# Side-chain substitutions in a minibinder against phytanoyl-CoA dioxygenase

The target was a phytanoyl-CoA dioxygenase from a Latescibacteria bacterium, and the binder was a miniprotein of 67 residues. Every structure and outcome described here comes from computation, with no affinity measured.

Target sequence: MSQNALYTPPNPKAVADGPGGWHLDDLVHFPLPTHIPRHDPDIPLPCFVMQIFTPLTDVEEVKYGPTQVIPGSHYAGRRPEEQDHPMFDGNKTYSFLTRKRHAYMFNNQMWHRGAPNASDRTRLMAGVTYSKRFVSQKFYPFIDYHMPDHIWTDASPRLQRMLGRHEKGAYG

Starting design: SELEEEYSEVARSSGRVLLRFLKAQGEDDAEALLMFIFRVPGTDEIIYVFAMIDPAEDTVDVELFHD

Folding the sequences together gives this model.
């Protein structure tokens, strides 16, 4: 699972910590009908997909556009409707305020956003998505990816096995 | 180079966060792999970085390749 660096330039019209952009990724994995406000917190929901981000620049204040989440909102069974810092189960916005190279991760079903970059600096972020093997269809672009041959041959035996490279033999 | 070290550090930091998650989920036997594809700014060069995560051994190992 891979992704290029995410480049977020300064937005001179952005308001620090302003509203908007709240979402979850994909379809809602465990949707609920309107009259049921949340999944039972005593029953763990599976986590199929995690987002992992590593800043390439310091993001220690909200004005630099950190990733923000609403803790526990992966139990909501629905997308966020409120766009001015939604709340779930009494939980408010949490900001990932980190120095560069300090990675963090969250369930892709959690309500989240990139906060507006209201600073005078570009925010650089490396991102990757991790999923369990049985959800590989959600990463269709990686199914068609063609890795350069020299990486296959130069990789350690352990890396070759993890990449799924077959040994010569049965296929001829 | 300094860029290669930065990309390797990104992969290692991401790998250690995933390592902690896998251990917390009780998936100590599950190895994981992360692949990063970086385009070197101002060039056509691409750098691949792999982070191999082994919760049972408590390790994250990185391999870097130029295209």
């Amino acid at each position: 699972m891979s992704q290029n660096a995410l480049y977020t330039p300064p937005n001179p019209k952005a308001v620090a910590d302003g509203p908007g952009g709240w979402h979850l990724d994909d379809l809602v994995h465990f949707p609920l009908p309107t009259h049921i406000p949340r999944h039972d917190p005593d029953i763990p929901l599976p986590c199929f997909v995690m987002q992992i981000f590593t800043p390439l620049t310091d993001v220690e204040e909200v004005k630099y556009g950190p990733t923000q989440v609403i803790p526990g909102s992966h139990y909501a069974g629905r997308r966020p409707e409120e766009q001015d810092h939604p709340m779930f189960d009494g939980n408010k916005t949490y900001s990932f305020l980190t120095r560069k190279r300090h990675a963090y991760m969250f369930n892709n079903q959690m309500w989240h956003r990139g906060a507006p970059n209201a600073s005078d600096r570009t925010r650089l972020m490396a991102g990757v998505t991790y999923s369990k093997r049985f959800v590989s269809q959600k990463f269709y672009p990686f199914i068609d990816y063609h890795m350069p041959d020299h990486i296959w041959t130069d990789a350690s035996p352990r890396l070759q096995r993890m990449l799924g490279r077959h040994e010569k033999g049965a296929y001829g | 180079s300094e860029l290669e070290e930065e990309y390797s550090e990104v992969a290692r930091s991401s790998g250690r966060v995933l390592l902690r998650f896998l251990k917390a989920q009780g998936e100590d036997d599950a190895e994981a792999l992360l692949m990063f594809i970086f385009r070197v700014p101002g060039t056509d060069e691409i750098i691949y970085v792999f982070a191999m995560i082994d919760p049972a051994e408590d390790t994250v190992d990185v391999e870097l390749f130029h295209d």

The starting design presented a helix and a three-stranded sheet to the target. From the helix, Val17, Leu18 and Phe21 lay against the target's Met50, Ile52, Met105 and Tyr130. The first strand ran past the target's Val128 toward its N-terminus, while Phe50, Met52 and Phe65 on the other strands gathered around the target's Leu159. The binder's Glu27 formed a salt bridge with the target's Lys132, as did Glu31 and Asp61 with Arg158.

Each mutant was made from the current lead, the best design up to that point, and compared with it.

## I37P

Ile37, on the binder's first strand, rested against the target's Ser2 and Tyr145. The I37P variant showed essentially unchanged predicted binding and was not kept. Proline touched the target's Gln3 instead, suggesting that the isoleucine's contacts were replaceable.

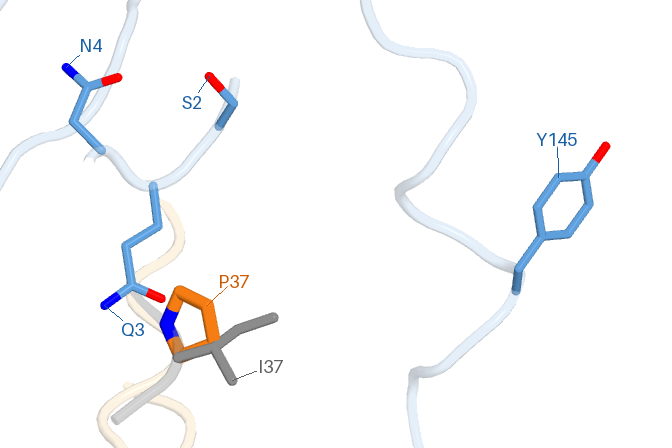
I37P beside the target's Ser2, Gln3, Asn4 and Tyr145, with the old side chain gray, the new one orange and target residues blue. The close-ups each come from a single predicted structure, whose polar contacts are dashed; the text follows the consensus of the predictions, so the two can differ.

## F21D

Phe21, on the binder's helix, lay against the target's Met50 and Met105. With F21D, the binder was predicted to bind far less readily, and the starting design remained the lead. The mutant could not be placed reliably on the target. Methionines offer flexible, nonpolar surfaces that suit an aromatic ring, so a short carboxylate probably lost that packing while being costly to strip of water.

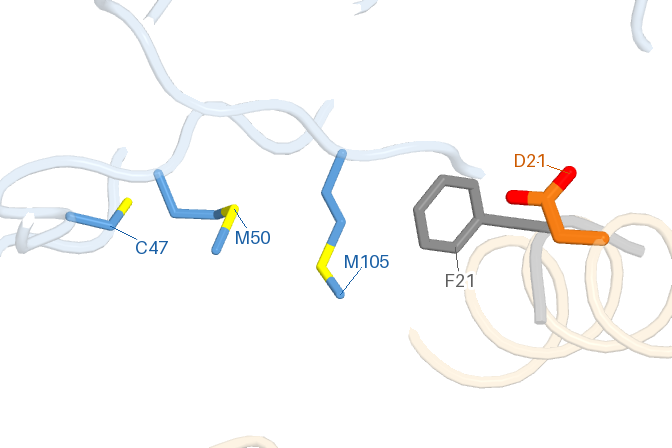
F21D near the target's Cys47, Met50 and Met105.

## E6R

Glu6, early in the binder's helix, touched the target's Leu56. Predicted binding after E6R was about level with the current lead, which stayed in place. The arginine came close to the like-charged Arg101 of the target, but the binder's Glu9 formed a salt bridge with that same residue and may have offset the repulsion.

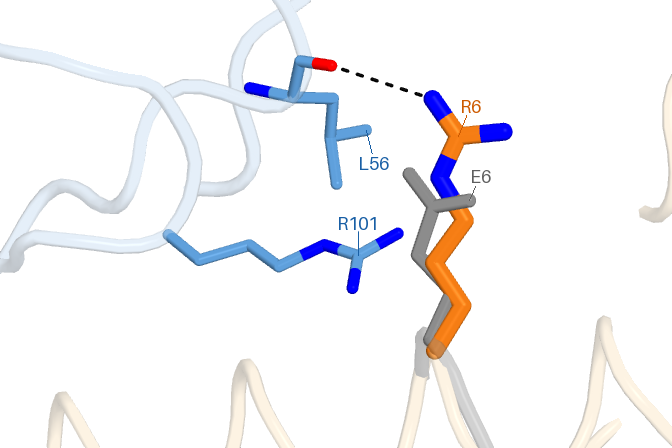
E6R with the target's Leu56 and Arg101.

## S13A and F36L

The binder's helical Ser13 made a hydrogen bond to the backbone of the target's Arg101, and Phe36 on the first strand covered the target's Val128. In the model, this mutant looked neither better nor worse than the current lead, and it was set aside. Ala13 only grazed the target's Arg101 and Ala103, and Leu36 scarcely reached Gln3. Neither original contact seemed indispensable, although a new one between the binder's Glu31 and the target's Met162 may have compensated.

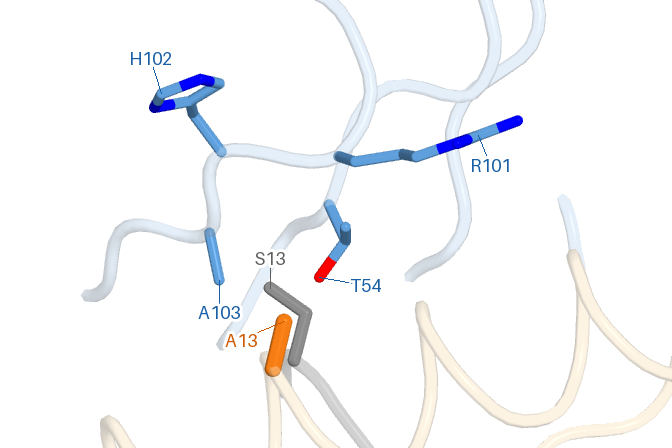
S13A with the target's Thr54, Arg101, His102 and Ala103.

## I37R

This substitution returned to the binder's Ile37, which sat against the target's Ser2 and Tyr145. The I37R variant showed better predicted binding and became the current lead. Arg37 kept the contact with Tyr145, and its backbone formed a hydrogen bond to the target's Asn4. Arginine's long stem can lie against a ring while its charged tip stays in water, which may have settled the strand alongside the target's polar N-terminus.

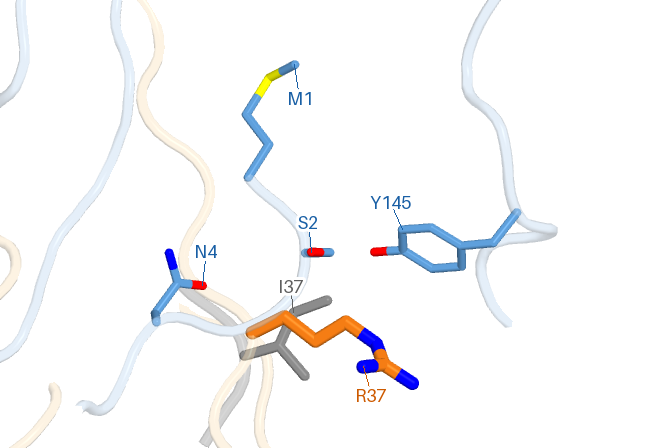
I37R with the target's Met1, Ser2, Asn4 and Tyr145.

## V10T and E63L

Val10, on the binder's helix, touched the target's Thr54 and Leu56. Glu63, on the third strand, hydrogen-bonded to the backbone and side chain of the target's Ser156 and leaned on Leu159. Carrying V10T and E63L, the binder was expected to bind less readily, and both were dropped. Thr10 kept the valine's partners, whereas Leu63 retained only Leu159. The lost hydrogen bonds are a plausible cause, though the added polarity at position 10 may also have counted.

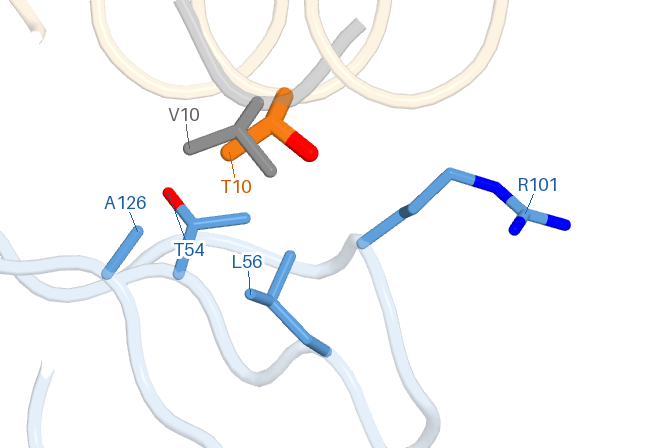
V10T with the target's Thr54, Leu56, Arg101 and Ala126.

## E31Q and R37Y

In the current lead, the binder's loop residue Glu31 formed salt bridges with the target's Arg158 and Arg161 and touched Met162. Arg37 engaged the target's Asn4 and Tyr145. Predicted binding weakened with E31Q and R37Y, so the lead was retained. Neutral Gln31 lost the salt bridges, and Tyr37 lay against the target's Gln3 and Asn4 without the hydrogen bond or the Tyr145 contact. Either loss could account for the decline.

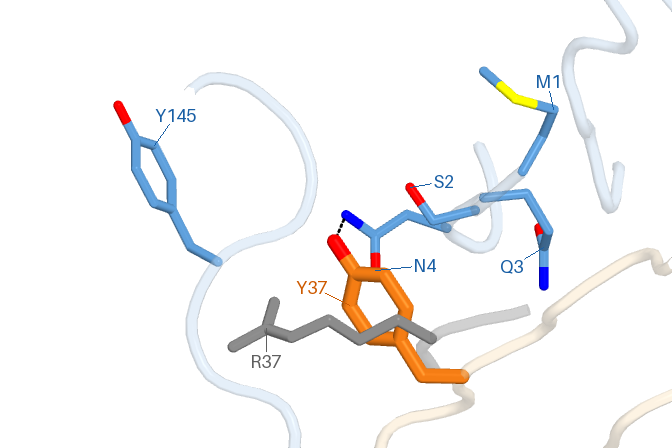
R37Y with the target's Met1, Ser2, Gln3, Asn4 and Tyr145.

## M35R and R39Q

On the binder's first strand, Met35 now only brushed the target's Met1, Asn4, Val128 and Met147, and Arg39 had no lasting partner. This mutant looked like a better binder in the prediction and became the current lead, with Arg37 retained. Arg35 made only glancing contacts, but Gln39 settled against the target's Gln3. The binder's Arg37 also reached Gln3 and gained a hydrogen bond between its backbone and that of Asn4. Closer pairing with the target's N-terminus may explain the gain, which cannot be assigned to either substitution alone.

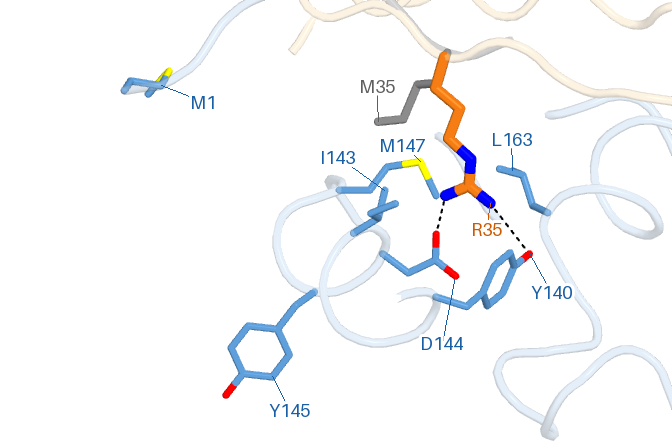
M35R with the target's Met1, Tyr140, Ile143, Asp144, Tyr145, Met147 and Leu163.

## R35P and Q39R

The binder's Arg35 lightly touched the target's Asn4, Val128, Tyr140 and Leu163, while Gln39 rested on Gln3. The R35P/Q39R variant showed poorer predicted binding and was discarded. Pro35 met the target's Pro141 and Phe142, but the restored Arg39 again found no partner, and the binder's Arg37 and Phe38 lost contact with Gln3 and Asn4, respectively. Proline may have distorted the strand, or losing the glutamine may have loosened its end.

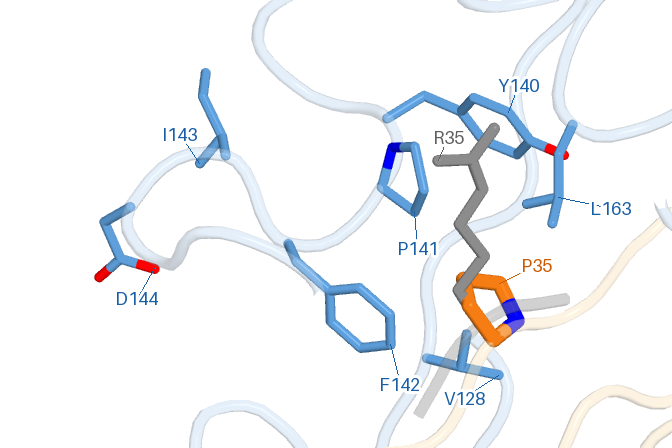
R35P with the target's Val128, Tyr140 through Asp144, and Leu163.

## E6D and L34M

The binder's Glu6 touched the target's Leu56 and now also formed a salt bridge with Arg101. Leu34, on the first strand, fitted against the target's Ile52 and Val128. With E6D and L34M, the binder was predicted to bind far less readily, and neither was kept. Asp6 left Leu56 but paired with the target's Lys100 and Arg101. Met34 lost Ile52, and the backbone pairing of the binder's Arg37 with Asn4 disappeared. Since position 6 had tolerated a charge reversal, the loss of leucine's branched shape is the likelier cause, though it was not tested alone.

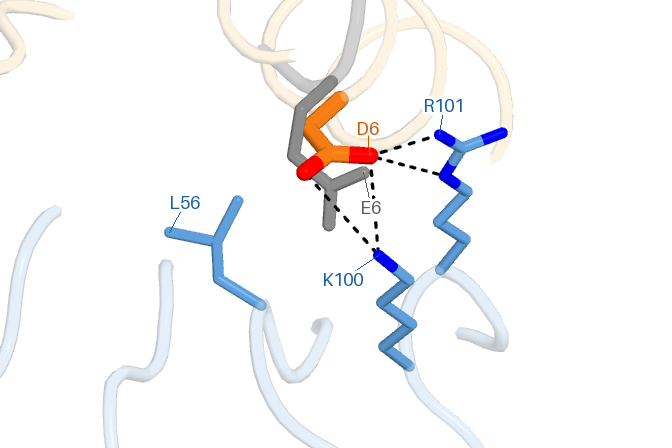
E6D with the target's Leu56, Lys100 and Arg101.

## F36I and I46A

The binder's Phe36 lay against the target's Asn4 and Val128, and Ile46 on the second strand touched Met1. Predicted binding fell sharply with F36I and I46A, leaving the current lead in place. Ile36 kept only Val128, Ala46 made no lasting contact, and the binder's Arg37 lost its hydrogen bonds to Asn4. The smaller side chains perhaps withdrew support from the target's N-terminus. Leucine had been tolerated at position 36 in an earlier background, so losing the ring is not a sufficient explanation.

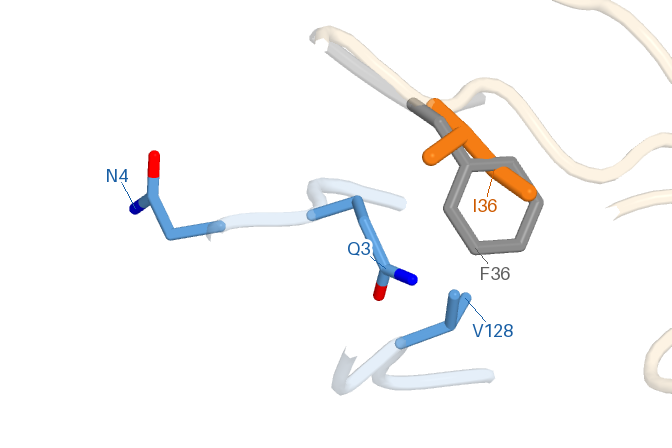
F36I with the target's Gln3, Asn4 and Val128.

## E27D and I53F

Glu27, in a binder loop, paired with the target's Lys132, and Ile53 on the second strand only skimmed Arg158. As modelled, this mutant looked like a much worse binder than the current lead and went no further. Asp27 kept the salt bridge, and Phe53 remained marginal. Although the binder's Arg37 and Gln39 slipped away from the target's Gln3, the contacts at the substituted sites did not explain so large a drop.

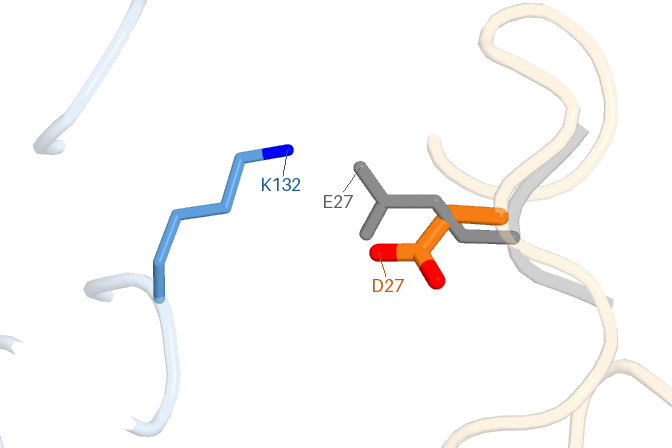
E27D with the target's Lys132.

## V10A and D67S

The binder's Val10 touched the target's Thr54 and Leu56, while its C-terminal Asp67 hardly met Pro148 and His150. The V10A/D67S variant showed better predicted binding and became the current lead, keeping Arg35, Arg37 and Gln39. Ala10 gave up Leu56 but stayed against Thr54 and gained a hydrogen bond to it through its own backbone. Ser67 remained peripheral. Alanine is small and favors helices, so it may have let the helix sit closer, although removing the aspartate's charge could also have helped.

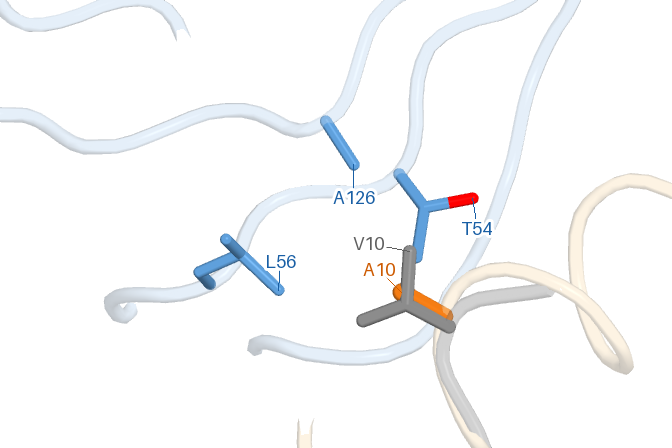
V10A with the target's Thr54, Leu56 and Ala126.

## E9Q

Glu9, on the binder's helix, lay against the target's Arg101. With E9Q, the binder was expected to bind much as before, and the lead did not change. Gln9 kept the contact and added a hydrogen bond to Arg101, which may simply have balanced the loss of charge attraction.

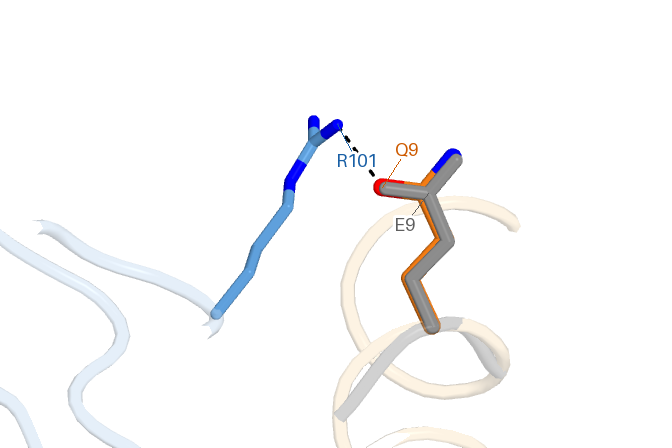
E9Q with the target's Arg101.

## F36K and E63Q

The binder's Phe36 covered the target's Asn4 and Val128, while Glu63 hydrogen-bonded to Ser156 and touched Leu159. Predicted binding was greatly weakened by F36K and E63Q, and both were dropped. Gln63 preserved the glutamate's contacts. Lys36 stayed on Val128 and bonded to the backbone of the target's Gly127, but the binder's Arg37 lost its hydrogen bonds to Asn4. A charge placed against a nonpolar surface is the more obvious suspect, though neutralizing position 63 may have contributed.

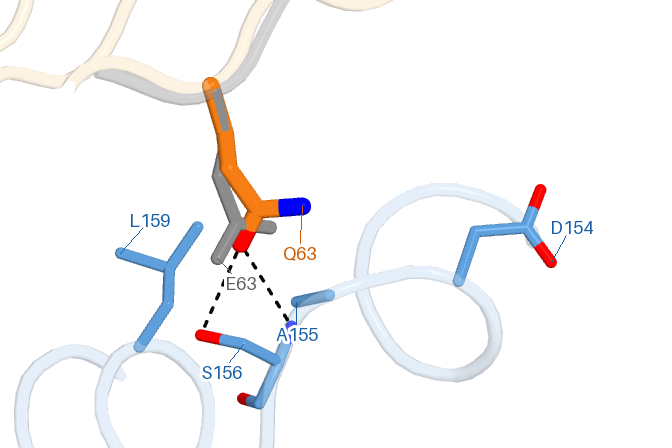
E63Q with the target's Asp154, Ala155, Ser156 and Leu159.

## H66R

His66, on the binder's third strand, used its backbone to hydrogen-bond to the target's His150. The H66R variant looked no better or worse in the prediction and was not adopted. Arg66 made the same bond, as might be expected of an interaction that does not use the side chain.

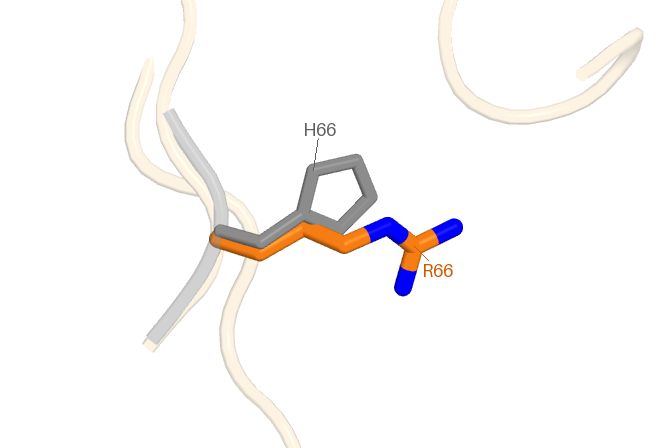
H66R, with no target residue close enough to be drawn.

## What the target asks of a binder

The best design carried V10A, M35R, I37R, R39Q and D67S. It was predicted to bind far better than the starting design, with a confidently modelled interface.

Final design: SELEEEYSEAARSSGRVLLRFLKAQGEDDAEALLRFRFQVPGTDEIIYVFAMIDPAEDTVDVELFHS

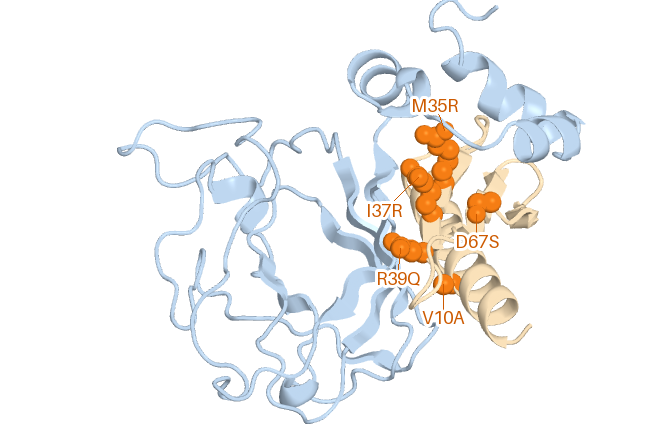
The final complex, with the target pale blue, the binder pale orange and the side chains that differ from the start as orange spheres.

The predictions favored a nonpolar center, with the binder's Phe21 against the target's Met50 and Met105, and probably Leu34 against Ile52 and Val128 and a bulky hydrophobic residue at position 36. The binder's Phe50, Met52 and Phe65 covered the region around the target's Leu159, but were never varied.

Along the target's N-terminus, the predictions favored long polar side chains on a strand able to pair with Asn4. The binder's Arg37 was the only substitution to help on its own. Arg35 and Gln39 were favored together, as were a small Ala10 beside the target's Thr54 and a neutral Ser67. Paired substitutions also tentatively supported keeping an acid at position 31, near the target's Arg158, and a hydrogen-bonding side chain at position 63, near Ser156. Binder positions 9 and 66 each tolerated another polar residue.

The predictions argued against placing charge in the nonpolar center, and against changes that pulled the first strand from the target's N-terminus, even when they brought a new salt bridge or hydrogen bond elsewhere.